# Mutating a minibinder against Fusarium NIS1

The target was the secreted protein NIS1 from Fusarium.

Target sequence: MRFSIAAASTALLALAEARITGIKVPKEIAVGEPFEAIIVRENYIQSVFDSSIVFGYAPEAQYPGTIGQIADSFALGKAESNKVEPLKKKLTIPEGTKGQGLITAALFSIYGASGSPTISEYNVTVTFGDKTSDEYVSSS

Starting binder: NEEREIMLRIAIKKLALYEAFYKNLQKQLKEFADDDDEEMKQFLQQNLPILEQIIKQLREKIKELRQ

Predicted starting complex, target first:
């Protein structure tokens, strides 16, 4: 049977409504080399339009509402909104950054039926250096 | 003084963030020009001036802090 009732029901729930809930990055990041950031998504009770996500980096803790230096920004839009699958984006941190620091993502979203704007921030403490670890750490 | 310098650095970083959001939202509104989702089109239109106002205020603050 190509289309089961259970599979169709699960697919409809997965496609209906979802939001971004966090990011994951390598615990150790080699500066000057690309690495993958993972954008974590899950089911949600409202429709969301995720406009863009901007990644920043800093050698130390930053003032709330800022993200340090911009590493990159990614358009998401209609095509990448309300999905549950993790999204992967490549980033490179410029050479010269060394030691413990932060990766911060700022997400601009438009929530619900009223079109309410929301900015979400996700922070991860990492070590910038010569090596990108296989181990990933999650935002808080 | 040092307090003005810190405030200036924060404002410059916030401006860069909001300009990235605005530029992308502006592009998405253009992509929606032919889309039949009028409700989402209206939501994008409503949010564009909100970001414009924040950017304007940050630019004015930076100008004042540089004096």
């Amino acid at each position: 049977m190509r289309f089961s009732i259970a599979a169709a029901s699960t697919a409809l729930l997965a496609l209906a409504e979802a939001r971004i809930t966090g990011i994951k990055v390598p615990k150790e990041i080699a500066v000057g080399e690309p690495f993958e950031a993972i954008i974590v998504r899950e089911n949600y009770i409202q429709s969301v339009f995720d406009s863009s996500i901007v990644f920043g980096y800093a050698p130390e803790a930053q003032y709330p509402g800022t993200i340090g230096q911009i590493a990159d920004s990614f358009a998401l839009g209609k095509a990448e909104s309300n999905k549950v699958e993790p999204l992967k984006k490549k980033l490179t941190i410029p050479e010269g950054t060394k030691g413990q620091g932060l990766i911060t993502a700022a997400l601009f979203s438009i929530y619900g039926a009223s079109g309410s704007p929301t900015i979400s921030e996700y922070n991860v403490t990492v070590t910038f250096g010569d090596k990108t670890s296989d181990e990933y750490v999650s935002s808080s | 003084n040092e307090e003005r310098e810190i405030m200036l650095r924060i404002a410059i970083k916030k401006l860069a963030l909001y300009e990235a959001f605005y530029k992308n939202l502006q592009k998405q509104l253009k992509e929606f020009a032919d889309d039949d989702d009028e409700e989402m089109k209206q939501f994008l239109q409503q949010n564009l001036p909100i970001l414009e106002q924040i950017i304007k205020q940050l630019r004015e603050k930076i100008k004042e802090l540089r004096q």

All structures and outcomes here were computed, and no affinity was measured.

## 1. Positions 21 and 43

When binder phenylalanine 21 was changed to leucine and phenylalanine 43 to tyrosine, predicted binding was far worse. Leu21, in the first helix, no longer reached target Ala106 and Leu107, suggesting that it underfilled this hydrophobic strand surface. Tyr43, in the second helix, added contact with target Ile110 and a hydrogen bond to the Ala113 backbone.

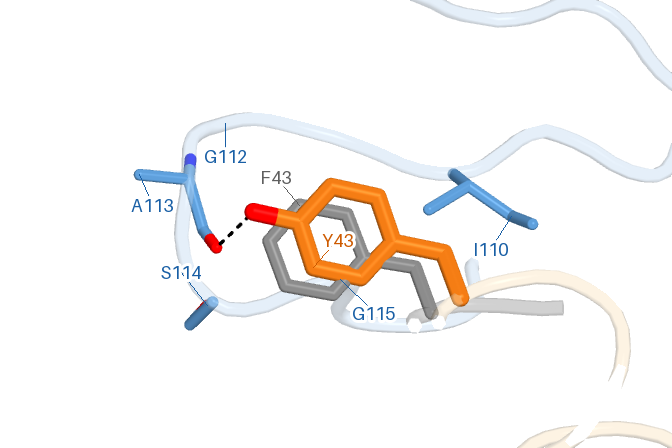
Phenylalanine 43 to tyrosine, with the old side chain gray, the new one orange, and target Ile110 and Gly112 to Gly115 blue. Here and below, any dashes link polar atoms that lie close in one sampled model; the text goes by what most predictions agree on, which may be fewer bonds.

## 2. Positions 13 and 21

This variant changed lysine 13 to glutamine and phenylalanine 21 to tryptophan. Predicted binding was enhanced, and it became the parent. Trp21 kept the phenylalanine's contacts with target Val54, Ala106, Leu107, Phe108 and Ile119, reached Ser52, and hydrogen-bonded to the Ala106 backbone. Its larger ring and NH donor plausibly suited a hydrophobic surface with an accessible carbonyl. Gln13 traded a hydrogen bond to target Gln62 for contact with Gly68. Neither mutation was tested alone.

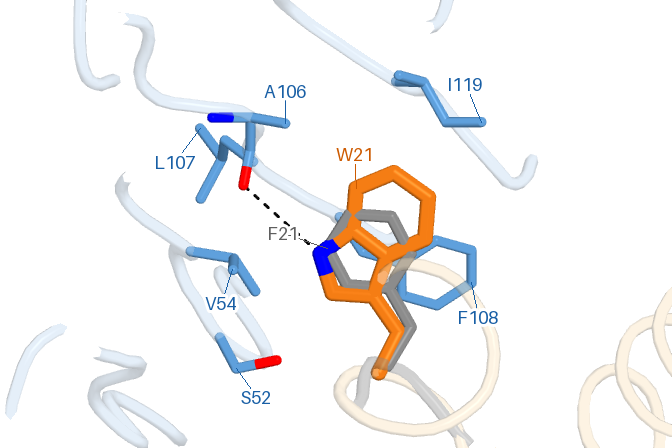
Phenylalanine 21 to tryptophan, with target Ser52, Val54, Ala106 to Phe108 and Ile119.

## 3. Positions 10, 17 and 47

Mutating isoleucine 10 to arginine, leucine 17 to tryptophan and asparagine 47 to aspartate would, by prediction, badly compromise binding. No reliable complex emerged. Leu17 had nestled against target Val54, Ile67 and Ala106, where tryptophan may have been too large. The other mutations put charges beside target Tyr63 and Phe108.

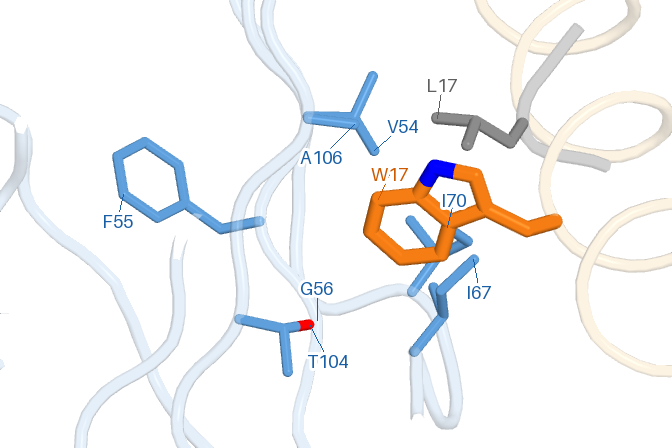
Leucine 17 to tryptophan, with target Val54, Ile67, Ile70 and Ala106.

## 4. Positions 28 and 43

With glutamine 28 changed to glutamate and phenylalanine 43 to leucine, the binder was predicted to bind about equally well, and the parent stayed. Glu28 kept a hydrogen bond to the side chain of target Ser51 but lost the backbone one. Leu43 touched only target Gly115, suggesting that the aromatic ring's wider contacts were dispensable.

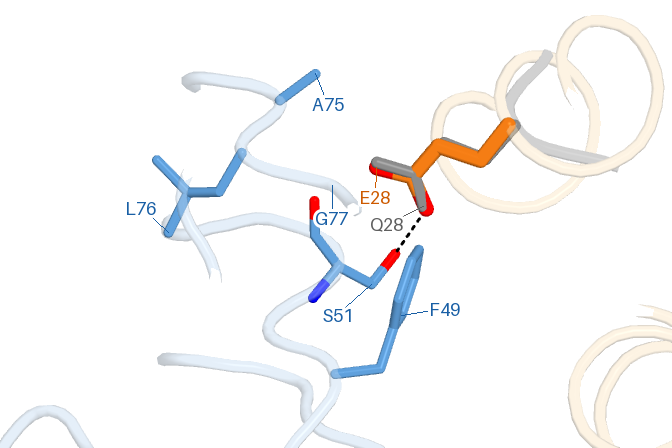
Glutamine 28 to glutamate, with target Phe49, Ser51 and Gly77.

## 5. Positions 24, 40 and 51

Asparagine 24 to tyrosine, methionine 40 to histidine and leucine 51 to tyrosine were examined together. Predicted binding was greatly diminished, with no dependable pose. Asn24 had hydrogen-bonded to target Ser51 and lain against Ser52 and Ala75, perhaps leaving little room for a ring. Met40 and Leu51 had offered nonpolar contact to target Phe49 and Phe108, respectively.

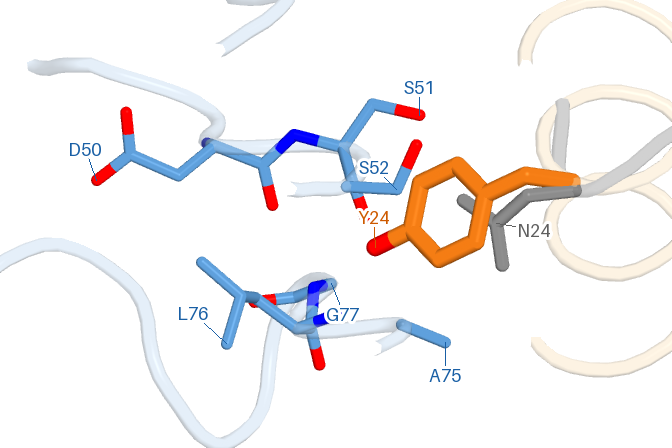
Asparagine 24 to tyrosine, overlaid on the parent's pose, with target Ser51, Ser52 and Ala75.

## 6. Positions 16 and 25

Changing alanine 16 to valine and leucine 25 to tryptophan was expected to weaken binding severely. The binder could not be placed reliably. Ala16 had only grazed target Ile70, while Leu25 had rested on Phe108. Either enlargement could have crowded the first helix against the target.

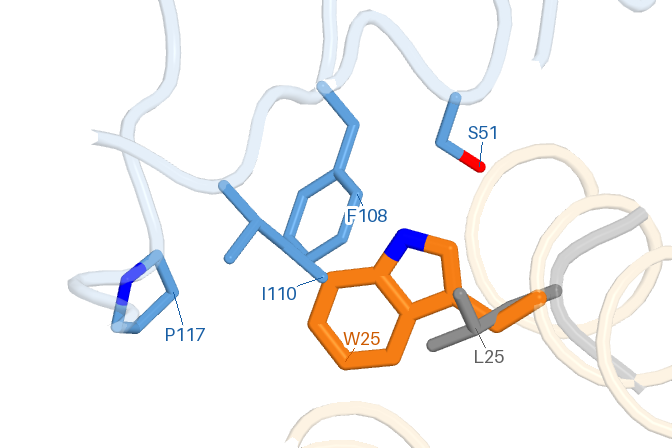
Leucine 25 to tryptophan, overlaid on the parent's pose, with target Ser51, Phe108 and Ile110.

## 7. Positions 25 and 51

When leucine 25 became methionine and leucine 51 became isoleucine, predicted binding was far worse. Both residues still touched target Phe108. Binder Asn24 lost its hydrogen bonds to target Ser51, but comparable losses were tolerated in variant 4, so the contacts did not explain the drop.

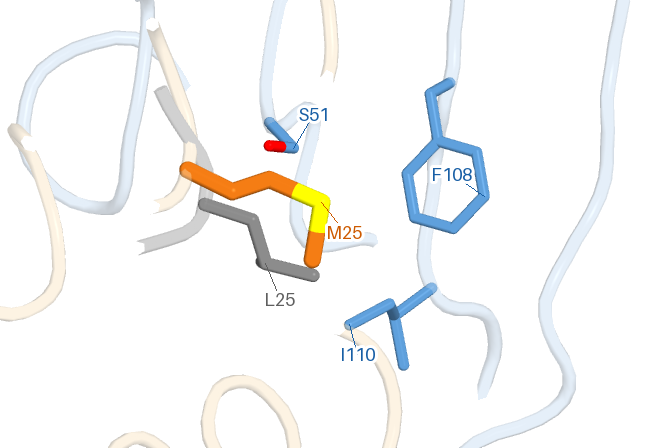
Leucine 25 to methionine, with target Ser51, Phe108 and Ile110.

## 8. Positions 32 and 43

This variant changed phenylalanine 32 to tyrosine and phenylalanine 43 to tyrosine. Predicted binding was essentially unaffected, and the parent stayed. Tyr32 preserved contact with target Phe49 and Lys78, while Tyr43 lost only Ala113. This tolerance of Tyr43 pointed to Leu21 as the likelier problem in variant 1.

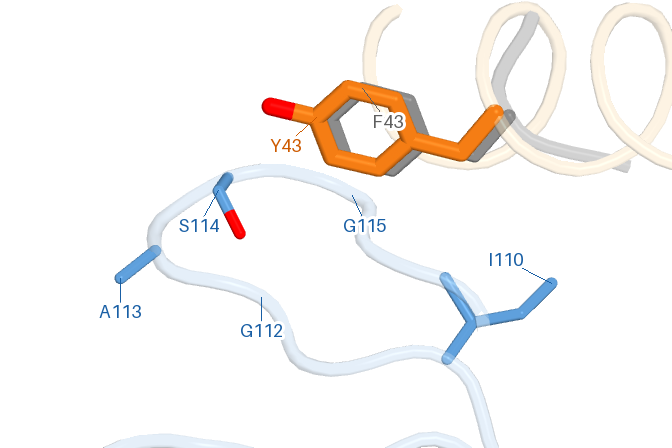
Phenylalanine 43 to tyrosine, with target Ile110 and Gly112 to Gly115.

## 9. Positions 28, 40 and 43

Mutating glutamine 28 to leucine, methionine 40 to glutamine and phenylalanine 43 to histidine left expected binding about the same, so none was kept. Leu28 gave up its hydrogen bonds to target Ser51 but reached Ala75 and Gly77, possibly compensating. Gln40 still touched target Phe49, and His43 retained Ile110 and Gly115.

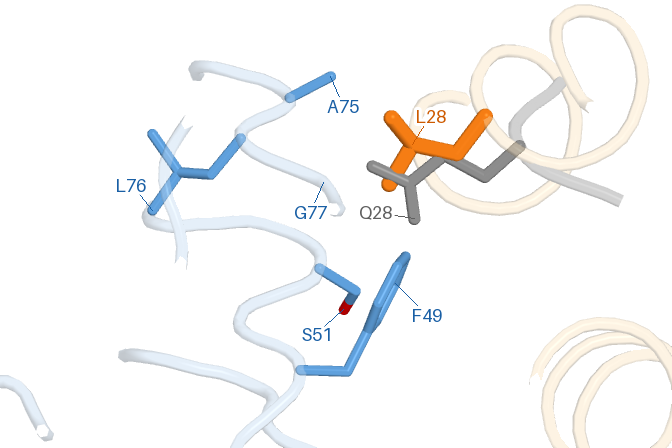
Glutamine 28 to leucine, with target Phe49, Ser51, Ala75 and Gly77.

## 10. Positions 13 and 24

With glutamine 13 changed to proline and asparagine 24 to tyrosine, the binder was predicted to bind far worse, and its placement was uncertain. Proline, lacking a backbone NH, could have distorted the helix beside target Thr66 and Gly68. Tyr24 again brought bulk beside target Ser52.

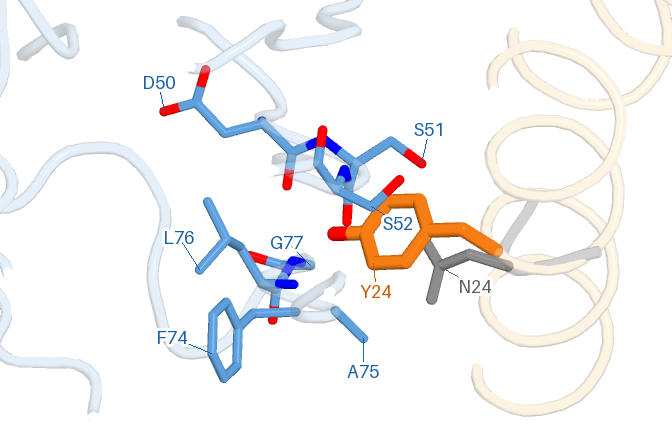
Asparagine 24 to tyrosine, overlaid on the parent's pose, with target Ser51, Ser52 and Ala75.

## 11. Positions 43 and 46

Phenylalanine 43 to histidine was examined with glutamine 46 to lysine. Predicted binding was enhanced, and this variant became the parent. His43 hydrogen-bonded to the backbone of target Ala113. Lys46 bonded to the Ser114 backbone, where Gln46 had made no stable contact. Donors plausibly suited this loop's exposed carbonyls. His43 had brought no gain in variant 9, so Lys46 or the pairing may have mattered. Binder Asn24 lost its hydrogen bonds to target Ser51.

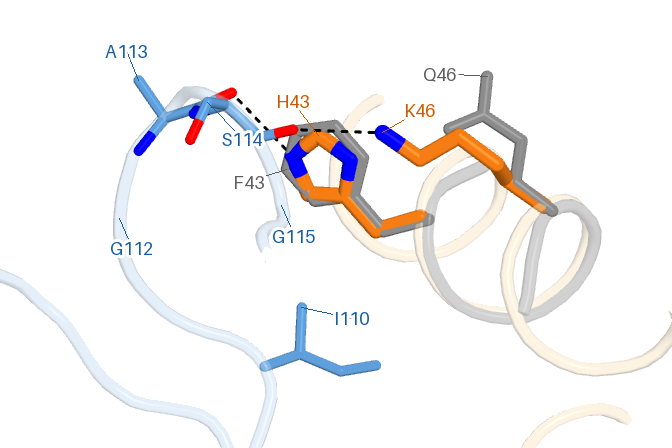
Phenylalanine 43 to histidine and glutamine 46 to lysine, with target Ile110 and Gly112 to Gly115.

## 12. Positions 14 and 24

Changing lysine 14 to tyrosine and asparagine 24 to tyrosine would, by prediction, severely compromise binding. No trustworthy complex resulted. Lys14 had lain against target Gly65 and Thr66. Every Tyr24 variant had lost its pose, consistent with crowding, though each carried other mutations.

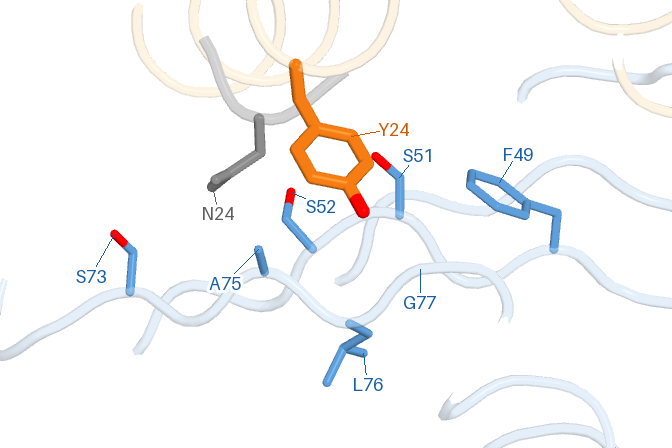
Asparagine 24 to tyrosine, with target Ser51, Ser52, Ser73 and Ala75.

## 13. Positions 6, 18 and 50

When isoleucine 6 became alanine, tyrosine 18 became tryptophan and isoleucine 50 became leucine, predicted binding was better, and all were carried forward. Trp18 kept the contact with target Ile119, perhaps covering it more fully. Ala6 lost contact with target Tyr63, and position 50 had no stable target contact before or after. The contacts gave no clear explanation.

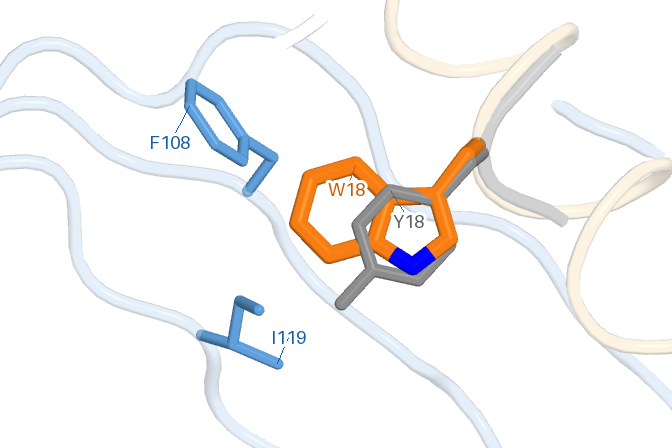
Tyrosine 18 to tryptophan, with target Phe108 and Ile119.

## 14. Positions 14 and 32

This variant changed lysine 14 to methionine and phenylalanine 32 to tryptophan. Predicted binding was greatly diminished, and the pose was unreliable. Met14 removed a charge beside target Thr66, while Trp32 enlarged the ring that had met target Phe49 and Lys78.

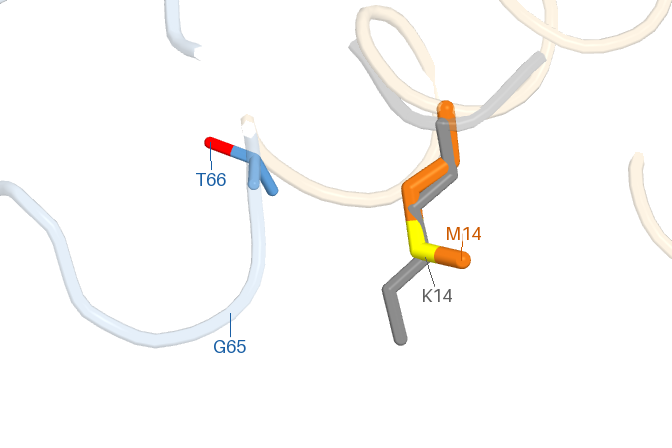
Lysine 14 to methionine, overlaid on the parent's pose, with target Gly65 and Thr66.

## 15. Positions 24 and 32

Mutating asparagine 24 to aspartate and phenylalanine 32 to tryptophan was expected to impair binding sharply. Asp24 gained a hydrogen bond to target Ser52, and Trp32 kept the old contacts. However, binder Leu25 lost target Phe108, and binder His43 lost Ile110. A partly buried charge or the larger ring may have shifted the helices.

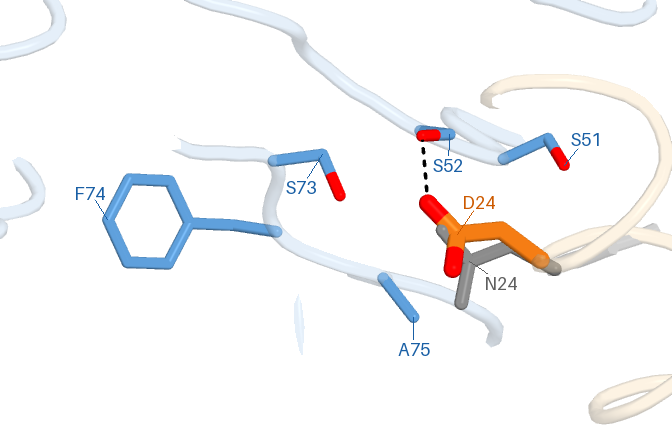
Asparagine 24 to aspartate, with target Ser51, Ser52, Ser73 and Ala75.

## 16. Positions 20 and 25

With alanine 20 changed to glycine and leucine 25 to asparagine, predicted binding was far worse, without a credible pose. Ala20 had only brushed the target around Val54, but glycine could have destabilized the helix. Asn25 put a polar amide where leucine had met target Phe108.

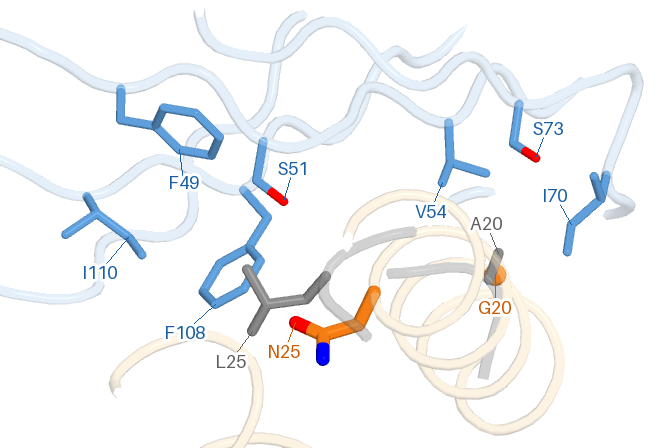
Leucine 25 to asparagine and alanine 20 to glycine, with target Val54, Ile70 and Phe108.

## 17. Positions 14 and 40

Lysine 14 to methionine was examined with methionine 40 to glutamine. Predicted binding fell steeply, and no reliable arrangement emerged. Gln40, beside target Phe49, had been tolerated in variant 9, which cast suspicion on Met14.

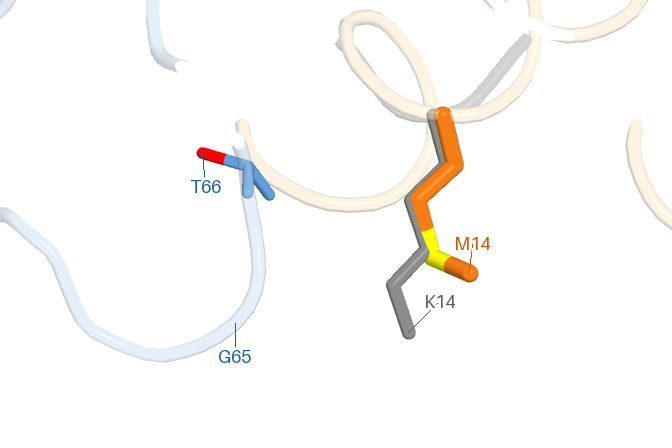
Lysine 14 to methionine, overlaid on the parent's pose, with target Gly65 and Thr66.

## 18. Positions 14 and 24

Changing lysine 14 to methionine and asparagine 24 to aspartate would, by prediction, badly compromise binding. The pose was again uncertain. Asp24 had retained a pose in variant 15, whereas no Met14 variant did. Lys14 therefore seemed important, though its modest contact with target Thr66 did not explain why.

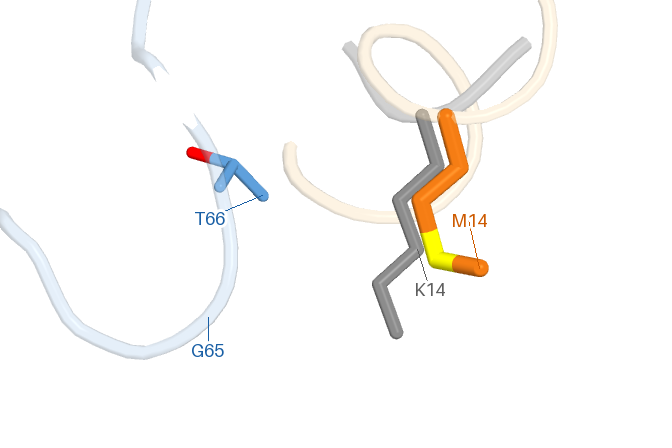
Lysine 14 to methionine, overlaid on the parent's pose, with target Gly65 and Thr66.

## Final design and target preferences

Variant 13 was the best overall, with a confidently modelled interface and far better predicted binding than the start. It carried Ala6, Gln13, Trp18, Trp21, His43, Lys46 and Leu50.

Final binder: NEEREAMLRIAIQKLALWEAWYKNLQKQLKEFADDDDEEMKQHLQKNLPLLEQIIKQLREKIKELRQ

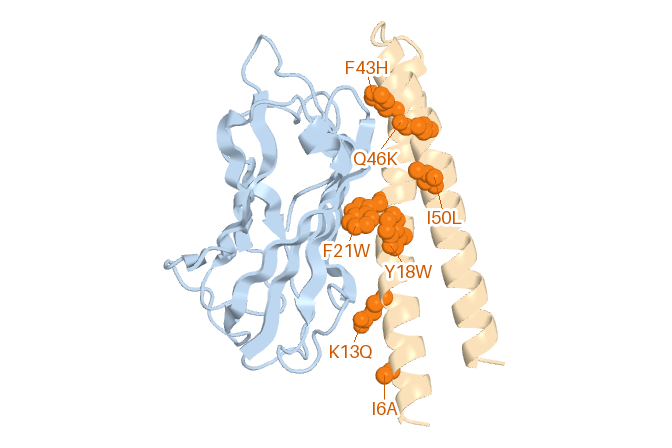
The final complex, with the target pale blue, the binder pale orange and side chains differing from the start as orange spheres.

The predictions favored a hydrophobic center on the binder: Trp21 across target Ala106 to Phe108 with a backbone hydrogen bond, Leu17 against Val54, Trp18 against Ile119, and Leu25 and Leu51 against Phe108. Around it, they favored hydrogen-bond donors at binder positions 43, 46 and 47 facing the target's Ala113 to Gly115 backbone, Gln13 and Lys14 beside target Thr66, and a small, neutral Asn24 beside target Ser52.

Binder Gln28, Phe32, Met40 and Leu44 surrounded target Phe49, and binder Asp35 formed a salt bridge with target Lys78. Positions 28, 40 and 43 tolerated some substitution, and 32 accepted tyrosine.

The predictions disfavored shrinking position 21, replacing Lys14, Asn24 or Leu25, placing tryptophan at 17 or 32, and putting proline or glycine in the first helix. Every variant combined mutations, so these individual preferences remained inferences.